# Mutations in a minibinder designed against ThsB

The target is the Thoeris protein ThsB, a TIR-like domain-containing protein.

Target sequence: MAHKCFISFKTQDHDYKKHIHDKLDVDMIDKSLHEPINSDDEDYIMRKIRENYLSDSTVTIFLIGTQSAENSFSQNQTFIKRELQASLYHGANNTKNGILGIVLPDMSNSVYLGTNNCLTCGGSHTIVKIDDLTVVKEFSYNYYIPKDKCSWSEDDRYCVLTTWEDFCTNPNYYIDQAFDKRGHAISGSTKVKP

Starting binder sequence: MSEKKKELVEAIKKVIKILEENDDFPPYFNKKQAIKVLRRIIREARSYTISSLRQILERMKIQFFPEGFSKMVDGLLEILKGANDNDN

Computed backbone of the complex, before any changes:
Amino acid sequence: MAHKCFISFKTQDHDYKKHIHDKLDVDMIDKSLHEPINSDDEDYIMRKIRENYLSDSTVTIFLIGTQSAENSFSQNQTFIKRELQASLYHGANNTKNGILGIVLPDMSNSVYLGTNNCLTCGGSHTIVKIDDLTVVKEFSYNYYIPKDKCSWSEDDRYCVLTTWEDFCTNPNYYIDQAFDKRGHAISGSTKVKP
Amino acid sequence: MSEKKKELVEAIKKVIKILEENDDFPPYFNKKQAIKVLRRIIREARSYTISSLRQILERMKIQFFPEGFSKMVDGLLEILKGANDNDN
């Protein structure tokens, strides 16, 4: 069964969003947050974003490009952060979306750093750099959830991560993984606004 | 022990104090393990070459992600800049 997706992306990554729309078997909503929601009431802001943008989607796809990081110079990250916050928000008459991050080709070498021996346990760990230099906090805080670990498994993550190439090969495989996280125990440990 | 190693040990003690006094770090930062590695450096500094100390500190930046911690490690690396164990 295809799950309806909302796409959160920076304007410079529009061609990747267009490729998903035009070339891939993905059921997607073609809307983006483009103006502020003026309110001091966080619940109201989250409801408006759900009602007007996320709609009936159940998975949010976040495109991880060169300007998607929390610490991105000259970038206003407010809109993608709000889209992810609304995706994570669970309130009255609002269920949260799964989150699927797609590492775009220009970010692959910034995220995937290879393996290293751990300074504390001595084991070999694959280093996947998901932090303020690669993504917004709404993604990274929900990709590495338990504290005091040196290695995280899929059961420790709410956000699902894949590459552009792997996503294009089998998009609904990764969408289904992100959707399934909504029912996983880790869903109770997410942080909406880090 | 060399003067640079002594300076590094004192700087590491300050970093440990900062880490112990602050709990406002991302959940993916394993503060306890970072402190454990830093304490090992203090304890064993005499045994490490300057090159090994540099390597350990660079690996800490890779293993322990948050930019705030990475900047503190850059300060530690600056102490070792240009130093060698006996030939500088």
């Amino acid at each position: 069964m295809a799950h309806k997706c909302f796409i959160s992306f920076k304007t410079q990554d529009h061609d990747y969003k267009k490729h998903i729309h035009d070339k891939l078997d993905v059921d997607m909503i073609d809307k983006s947050l483009h103006e502020p929601i003026n309110s001091d009431d966080e619940d109201y802001i989250m409801r408006k974003i759900r009602e007007n943008y996320l709609s009936d989607s159940t998975v949010t796809i976040f495109l991880i490009g060169t300007q998607s990081a929390e610490n991105s110079f000259s970038q206003n990250q407010t809109f993608i952060k709000r889209e992810l916050q609304a995706s994570l928000y669970h309130g009255a008459n609002n269920t949260k979306n799964g989150i699927l991050g797609i590492v775009l080709p220009d970010m692959s070498n910034s995220v995937y750093l290879g393996t290293n021996n751990c300074l504390t346990c001595g084991g070999s760990h694959t280093i996947v750099k998901i932090d303020d230099l690669t993504v917004v906090k709404e993604f990274s805080y929900n990709y590495y959830i338990p504290k005091d670990k040196c290695s995280w498994s899929e059961d420790d993550r709410y956000c699902v991560l894949t590459t552009w190439e792997d996503f294009c090969t089998n998009p609904n495989y990764y969408i289904d993984q992100a959707f399934d996280k909504r029912g996983h125990a880790i869903s109770g440990s997410t942080k909406v606004k880090p | 022990m060399s003067e640079k190693k002594k300076e590094l040990v004192e700087a590491i003690k300050k970093v440990i104090k900062i880490l112990e006094e602050n709990d406002d770090f991302p959940p993916y930062f394993n503060k306890k393990q970072a402190i454990k590695v830093l304490r090992r450096i203090i304890r064993e500094a005499r045994s490490y070459t300057i090159s090994s100390l540099r390597q350990i500190l660079e690996r800490m930046k890779i293993q322990f992600f948050p930019e705030g911690f990475s900047k503190m490690v850059d300060g530690l690396l600056e102490i070792l800049k240009g130093a060698n164990d006996n030939d500088n």

All structures and effects on binding described here come from computation, not experiment.

## 1. Glutamine 63 to alanine and phenylalanine 64 to methionine

The model says that mutating glutamine 63 to alanine and phenylalanine 64 to methionine greatly weakens the interface. In the starting template, binder Gln63 rests against target Cys118 and hydrogen-bonds to the Leu119 backbone, while binder Phe64 only grazes target Leu119 and Thr120. Alanine cannot make that side-chain bond, but the mutant has no reliable placement, and the two effects cannot be separated.

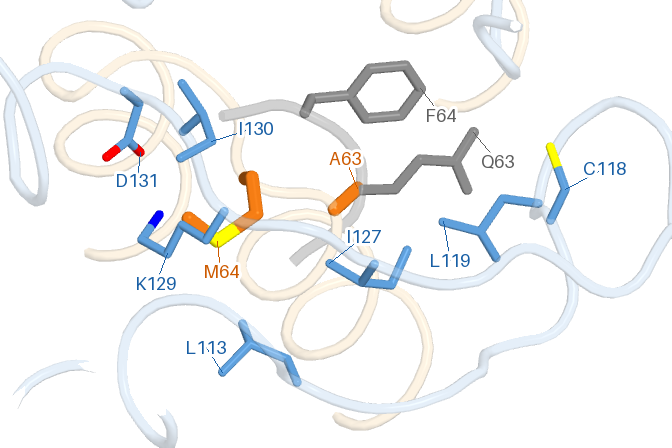
Glutamine 63 to alanine and phenylalanine 64 to methionine, overlaid on the template pose near target Cys118 and Leu119, with old side chains gray, new ones orange and target residues blue. Here and below, any dashes link polar atoms that lie close in one sampled model; the discussion ignores those that don't recur across predictions.

## 2. Proline 26 to leucine

It would seem that changing proline 26 to leucine lowers predicted affinity. Both residues lie against target Tyr141 from a binder loop. Binder Lys32 trades its salt bridge with target Asp148 for packing, and binder Gln33 gains a hydrogen bond to that aspartate. These shifts do not clearly explain the decline; proline's rigidity may help shape the loop.

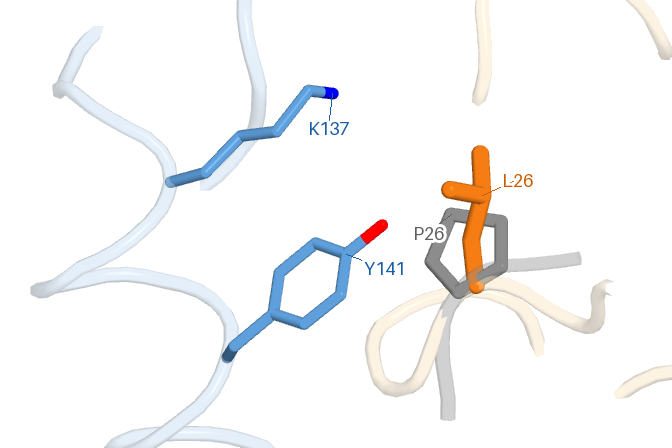
Proline 26 to leucine, with target Lys137 and Tyr141.

## 3. Lysine 6 to glutamate

With lysine 6 changed to glutamate, predicted binding holds about level. Neither side chain at this position in the binder's first helix makes lasting contact with the target, which probably explains why reversing the charge matters little. The template is unchanged.

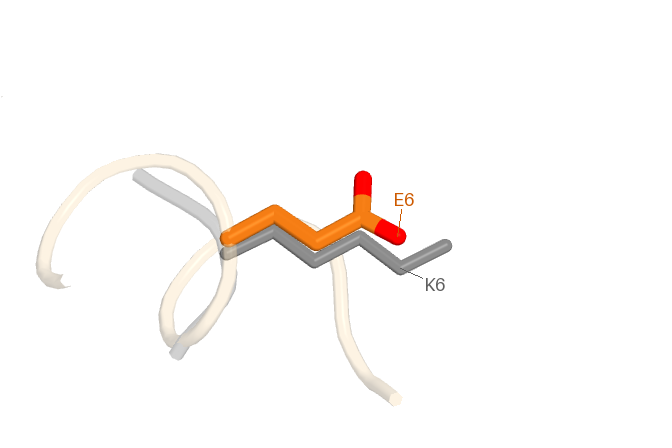
Lysine 6 to glutamate, with no target residue near enough to draw.

## 4. Glutamine 63 to lysine

The mutation of glutamine 63 to lysine ranks as a heavy loss for predicted binding. The template's contacts from the third helix to target Cys118 and Leu119 give way to an uncertain binding pose. Lysine is long and can donate hydrogen bonds, so those properties alone appear insufficient; the site may need glutamine's neutral amide.

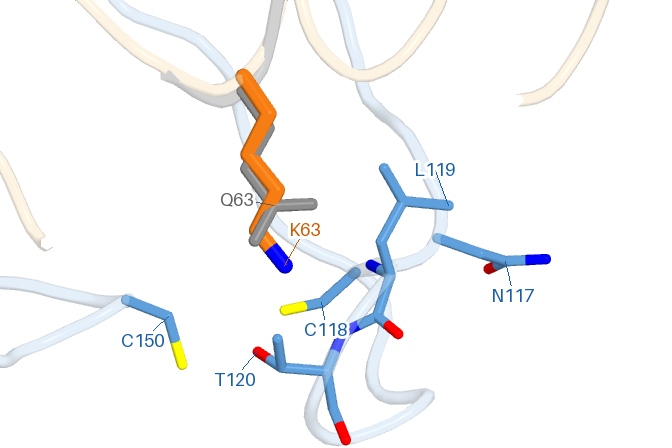
Glutamine 63 to lysine, overlaid on the template pose near target Cys118, Leu119 and Thr120.

## 5. Proline 27 to leucine

The proline 27 to leucine mutant is predicted to bind more strongly than the template. Proline packs only against target Tyr141, whereas leucine also reaches target Lys191 and forms a backbone hydrogen bond to Tyr141. Binder Tyr28 gains contact with target Asp132. Leucine's longer, nonpolar side chain plausibly covers more of this patch. The shifts around target Asp148 seen in mutant 2 recur, so they are unlikely to decide either outcome. This mutant becomes the template.

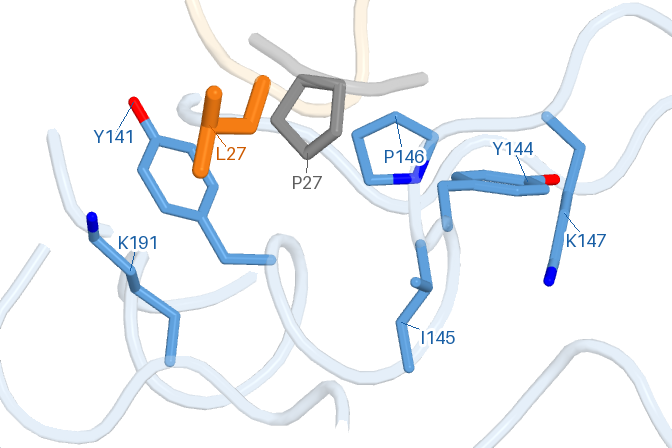
Proline 27 to leucine, with target Tyr141, Pro146 and Lys191.

## 6. Arginine 40 to lysine

When arginine 40 is changed to lysine, predicted binding stays roughly put. From the binder's second helix, arginine hydrogen-bonds to the backbone of target Leu119. Lysine keeps no steady contact, although binder Ile62 gains packing against target Ile127. The arginine bond thus looks dispensable, but the mutation is not adopted.

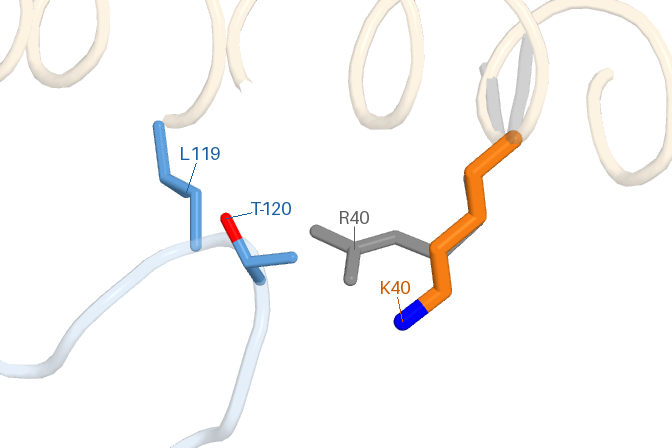
Arginine 40 to lysine, with target Leu119 and Thr120.

## 7. Valine 37 to isoleucine and glutamine 63 to leucine

According to the model, mutating valine 37 to isoleucine and glutamine 63 to leucine severely weakens the interface. In the template, both binder residues meet target Leu119, Val37 through packing and Gln63 through its bond to the backbone. The mutant adds bulk at the first position and removes polarity at the second. It has no dependable pose, and this pair alone cannot show which change is responsible.

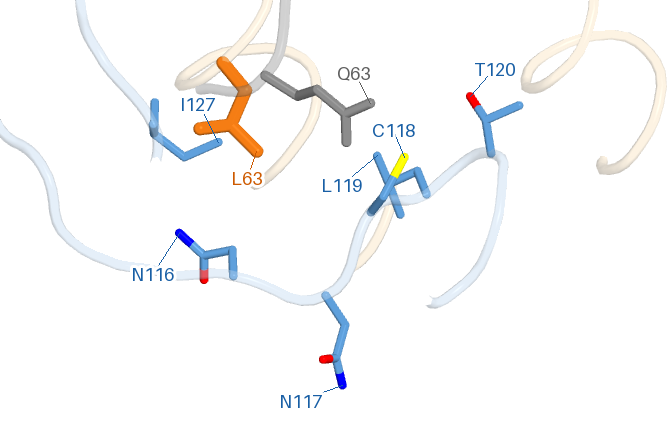
Glutamine 63 to leucine in the double mutant, overlaid on the template pose near target Cys118 and Leu119.

## 8. Glutamine 63 to leucine

Changing only glutamine 63 to leucine appears to leave predicted affinity far lower. Again the binder cannot be placed with confidence. Leucine approaches glutamine in size and might pack against target Cys118, but its side chain cannot hydrogen-bond to the Leu119 backbone. This mutation is sufficient to account for mutant 7, leaving the effect of binder Ile37 unknown.

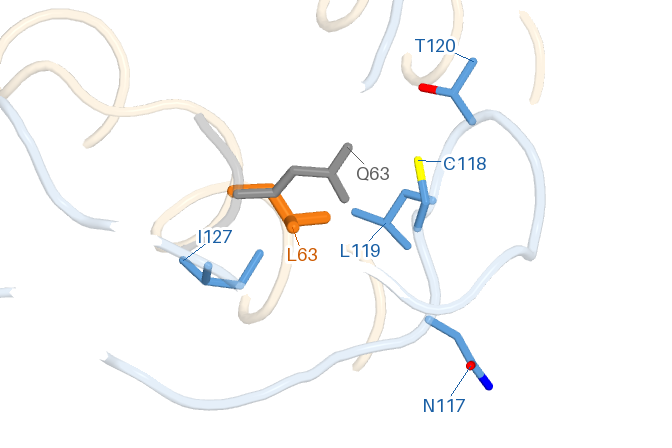
Glutamine 63 to leucine, overlaid on the template pose near target Cys118, Leu119 and Thr120.

## 9. Glutamine 33 to histidine

With glutamine 33 changed to histidine, predicted binding improves. In the binder's second helix, histidine retains glutamine's packing against target Thr120, Lys149 and Cys150 and its hydrogen bond to Asp148, but not the bond to Thr120. Binder Gln63 now bonds to that threonine. Binder Lys32 regains its salt bridge with target Asp148, while binder Lys36 loses one and binder Asn30 leaves target Trp152. The flat, polar ring may fit this site better, though the mixed changes offer no single explanation. This mutant becomes the template.

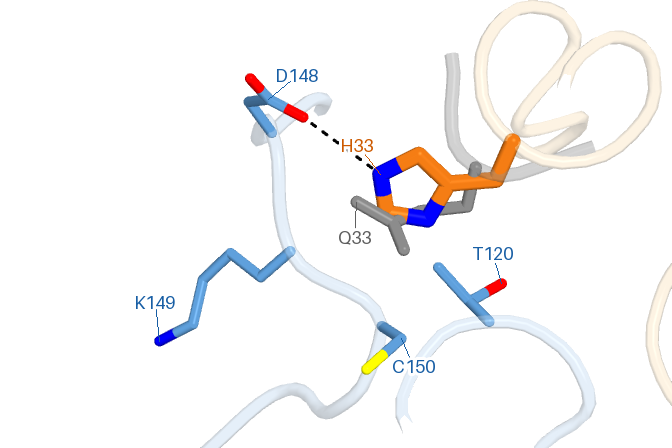
Glutamine 33 to histidine, with target Thr120, Asp148, Lys149 and Cys150.

## 10. Lysine 36 to arginine

The mutation of lysine 36 to arginine ranks as essentially neutral for predicted binding. Lysine only brushes target Thr120, whereas arginine forms a salt bridge with target Asp148. Binder Lys32 and His33 already engage that aspartate, so another partner may add little. The template keeps lysine.

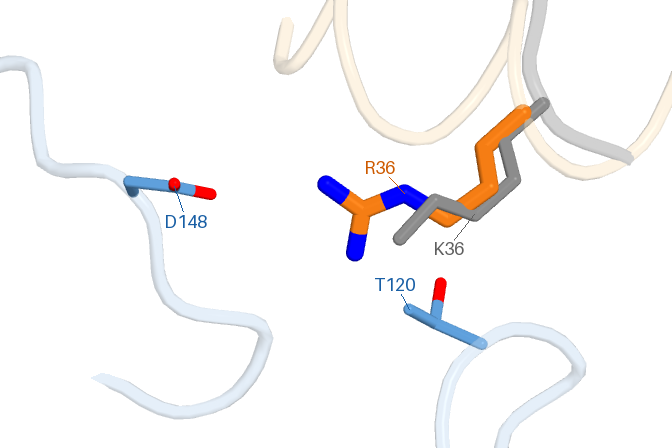
Lysine 36 to arginine, with target Thr120 and Asp148.

## 11. Histidine 33 to glutamate and glutamine 63 to alanine

The mutant combining histidine 33 to glutamate with glutamine 63 to alanine is predicted to bind far more weakly than the template. No trustworthy pose emerges. Glutamate could be repelled by target Asp148, to which histidine bonds, and alanine lacks the amide that reaches target Leu119 and Thr120. Every replacement of binder Gln63 so far accompanies a similar collapse, so harm from glutamate is not established.

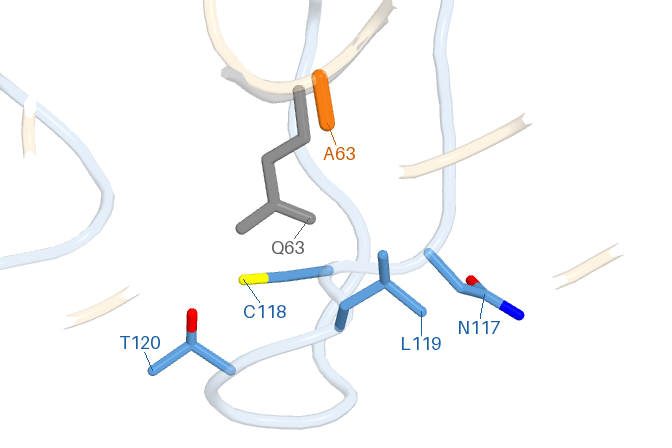
Glutamine 63 to alanine in the double mutant, overlaid on the template pose near target Leu119 and Thr120.

## 12. Arginine 40 to valine

When arginine 40 is changed to valine, predicted binding goes down. The hydrogen bond to the target Leu119 backbone disappears, with no stable contact replacing it. Lysine loses the same bond without penalty, so the cause probably lies elsewhere: valine removes a positive charge, and its short, branched side chain suits a helix poorly.

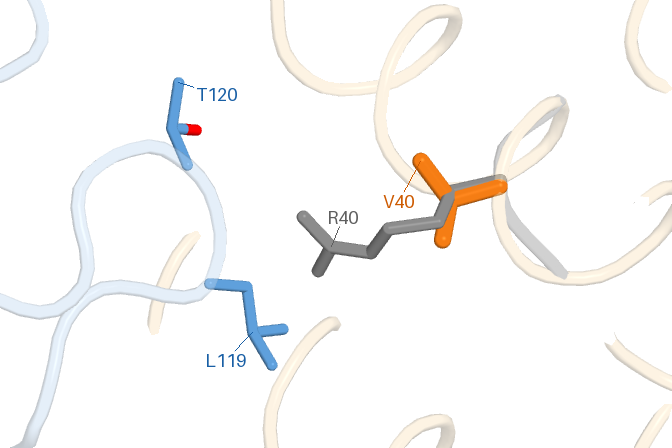
Arginine 40 to valine, with target Leu119 and Thr120.

## 13. Phenylalanine 65 to proline

The model indicates that mutating phenylalanine 65 to proline weakens the interface. From a binder loop, the aromatic ring lies against target Ile127, Lys129, Asp131 and Tyr144. Proline retains only the Asp131 contact. The loss likely reflects poorer coverage of this partly nonpolar surface, perhaps compounded by a constrained backbone.

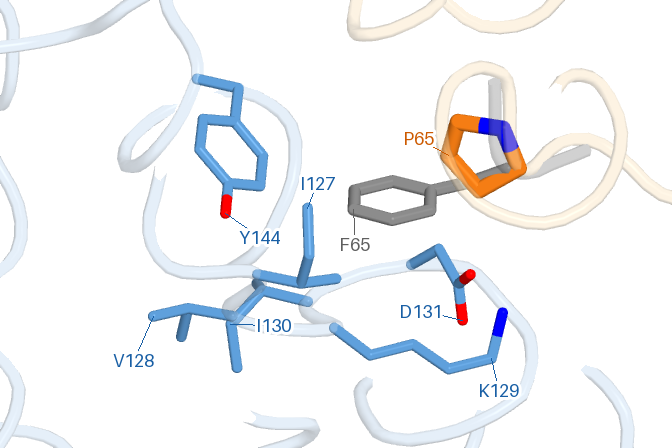
Phenylalanine 65 to proline, with target Ile127, Lys129, Asp131 and Tyr144.

## 14. Arginine 59 to glutamine and proline 66 to tyrosine

Changing arginine 59 to glutamine and proline 66 to tyrosine would seem to raise predicted affinity. In the binder's third helix, glutamine preserves arginine's hydrogen bond to the target Asn117 backbone and its packing on Leu119. Neither residue at binder position 66 steadily touches the target. Elsewhere, binder His33 gains hydrogen bonds to target Thr120 and the Lys149 backbone, and binder Phe65 reaches target Val128, while binder Leu27 loses its backbone bond to target Tyr141. The benefit may be indirect and cannot be assigned to either mutation. Both enter the template.

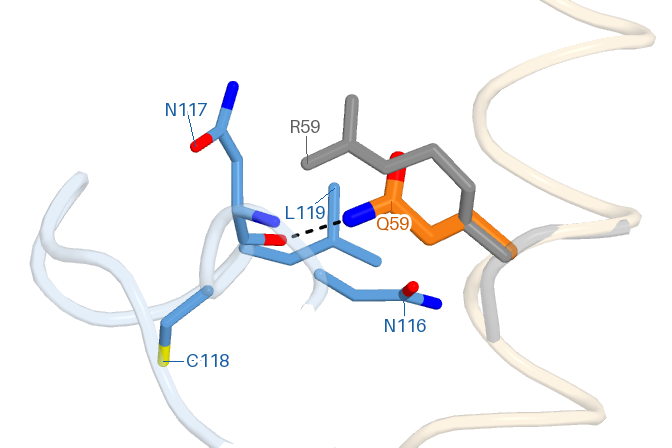
Arginine 59 to glutamine in the double mutant, with target Asn117 and Leu119.

## 15. Leucine 27 to tyrosine

With leucine 27 changed to tyrosine, predicted binding worsens. Leucine packs against target Tyr141, Pro146 and Lys191. Tyrosine keeps Tyr141 but shifts to Ser140 and Pro194, hydrogen-bonding to Ser140 and the Lys137 backbone. Meanwhile, binder Pro26 and Tyr28 both lose target Tyr141, and Tyr28 also loses target Ser140. The larger ring appears to disturb its neighbors at a cost that its new bonds do not repay.

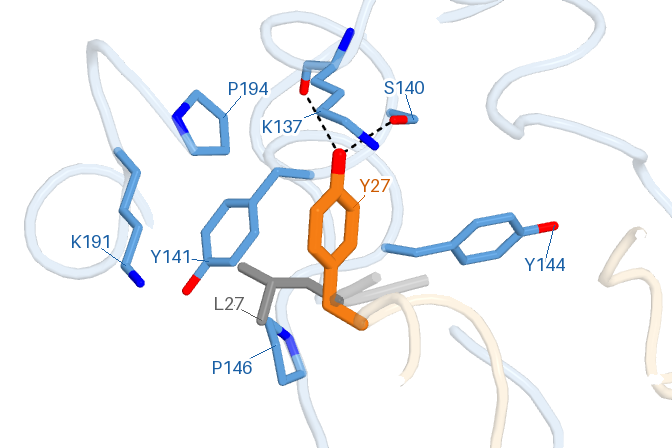
Leucine 27 to tyrosine, with target Lys137, Ser140, Tyr141 and Pro194.

## Final design and interface preferences

The best design is mutant 14, which carries proline 27 to leucine, glutamine 33 to histidine, arginine 59 to glutamine and proline 66 to tyrosine. It has a confidently modelled interface and is predicted to bind far better than the starting design.

Final binder sequence: MSEKKKELVEAIKKVIKILEENDDFPLYFNKKHAIKVLRRIIREARSYTISSLRQILEQMKIQFFYEGFSKMVDGLLEILKGANDNDN

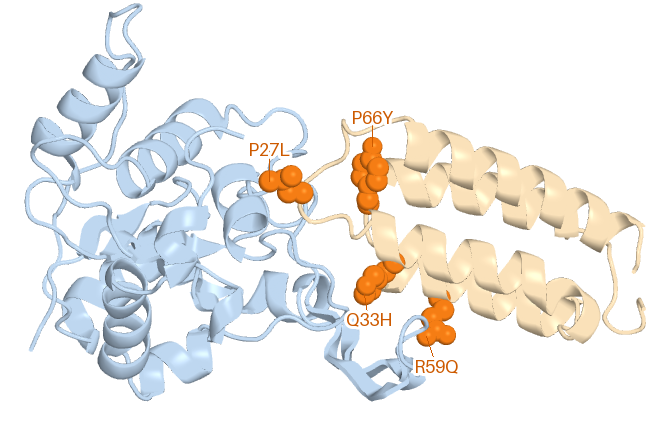
The final complex, with the target pale blue, the binder pale orange and side chains that differ from the start shown as orange spheres.

The predictions favor, above all, binder Gln63, whose amide meets the target loop at Leu119 and Thr120. They also favor binder Pro26 and a medium-sized nonpolar Leu27 beside Tyr28 on target Tyr141, a polar His33 ring between target Thr120 and Asp148, and an aromatic Phe65 across target Ile127 and Tyr144. Binder position 40 accepts either long, basic residue, while Gln59 and Tyr66 are supported only as a pair.

The predictions argue against lysine, leucine and probably alanine at binder position 63, and against leucine at 26, tyrosine at 27, valine at 40 and proline at 65. Additional polar contacts are not expected to help when they crowd an already engaged target residue or displace existing packing.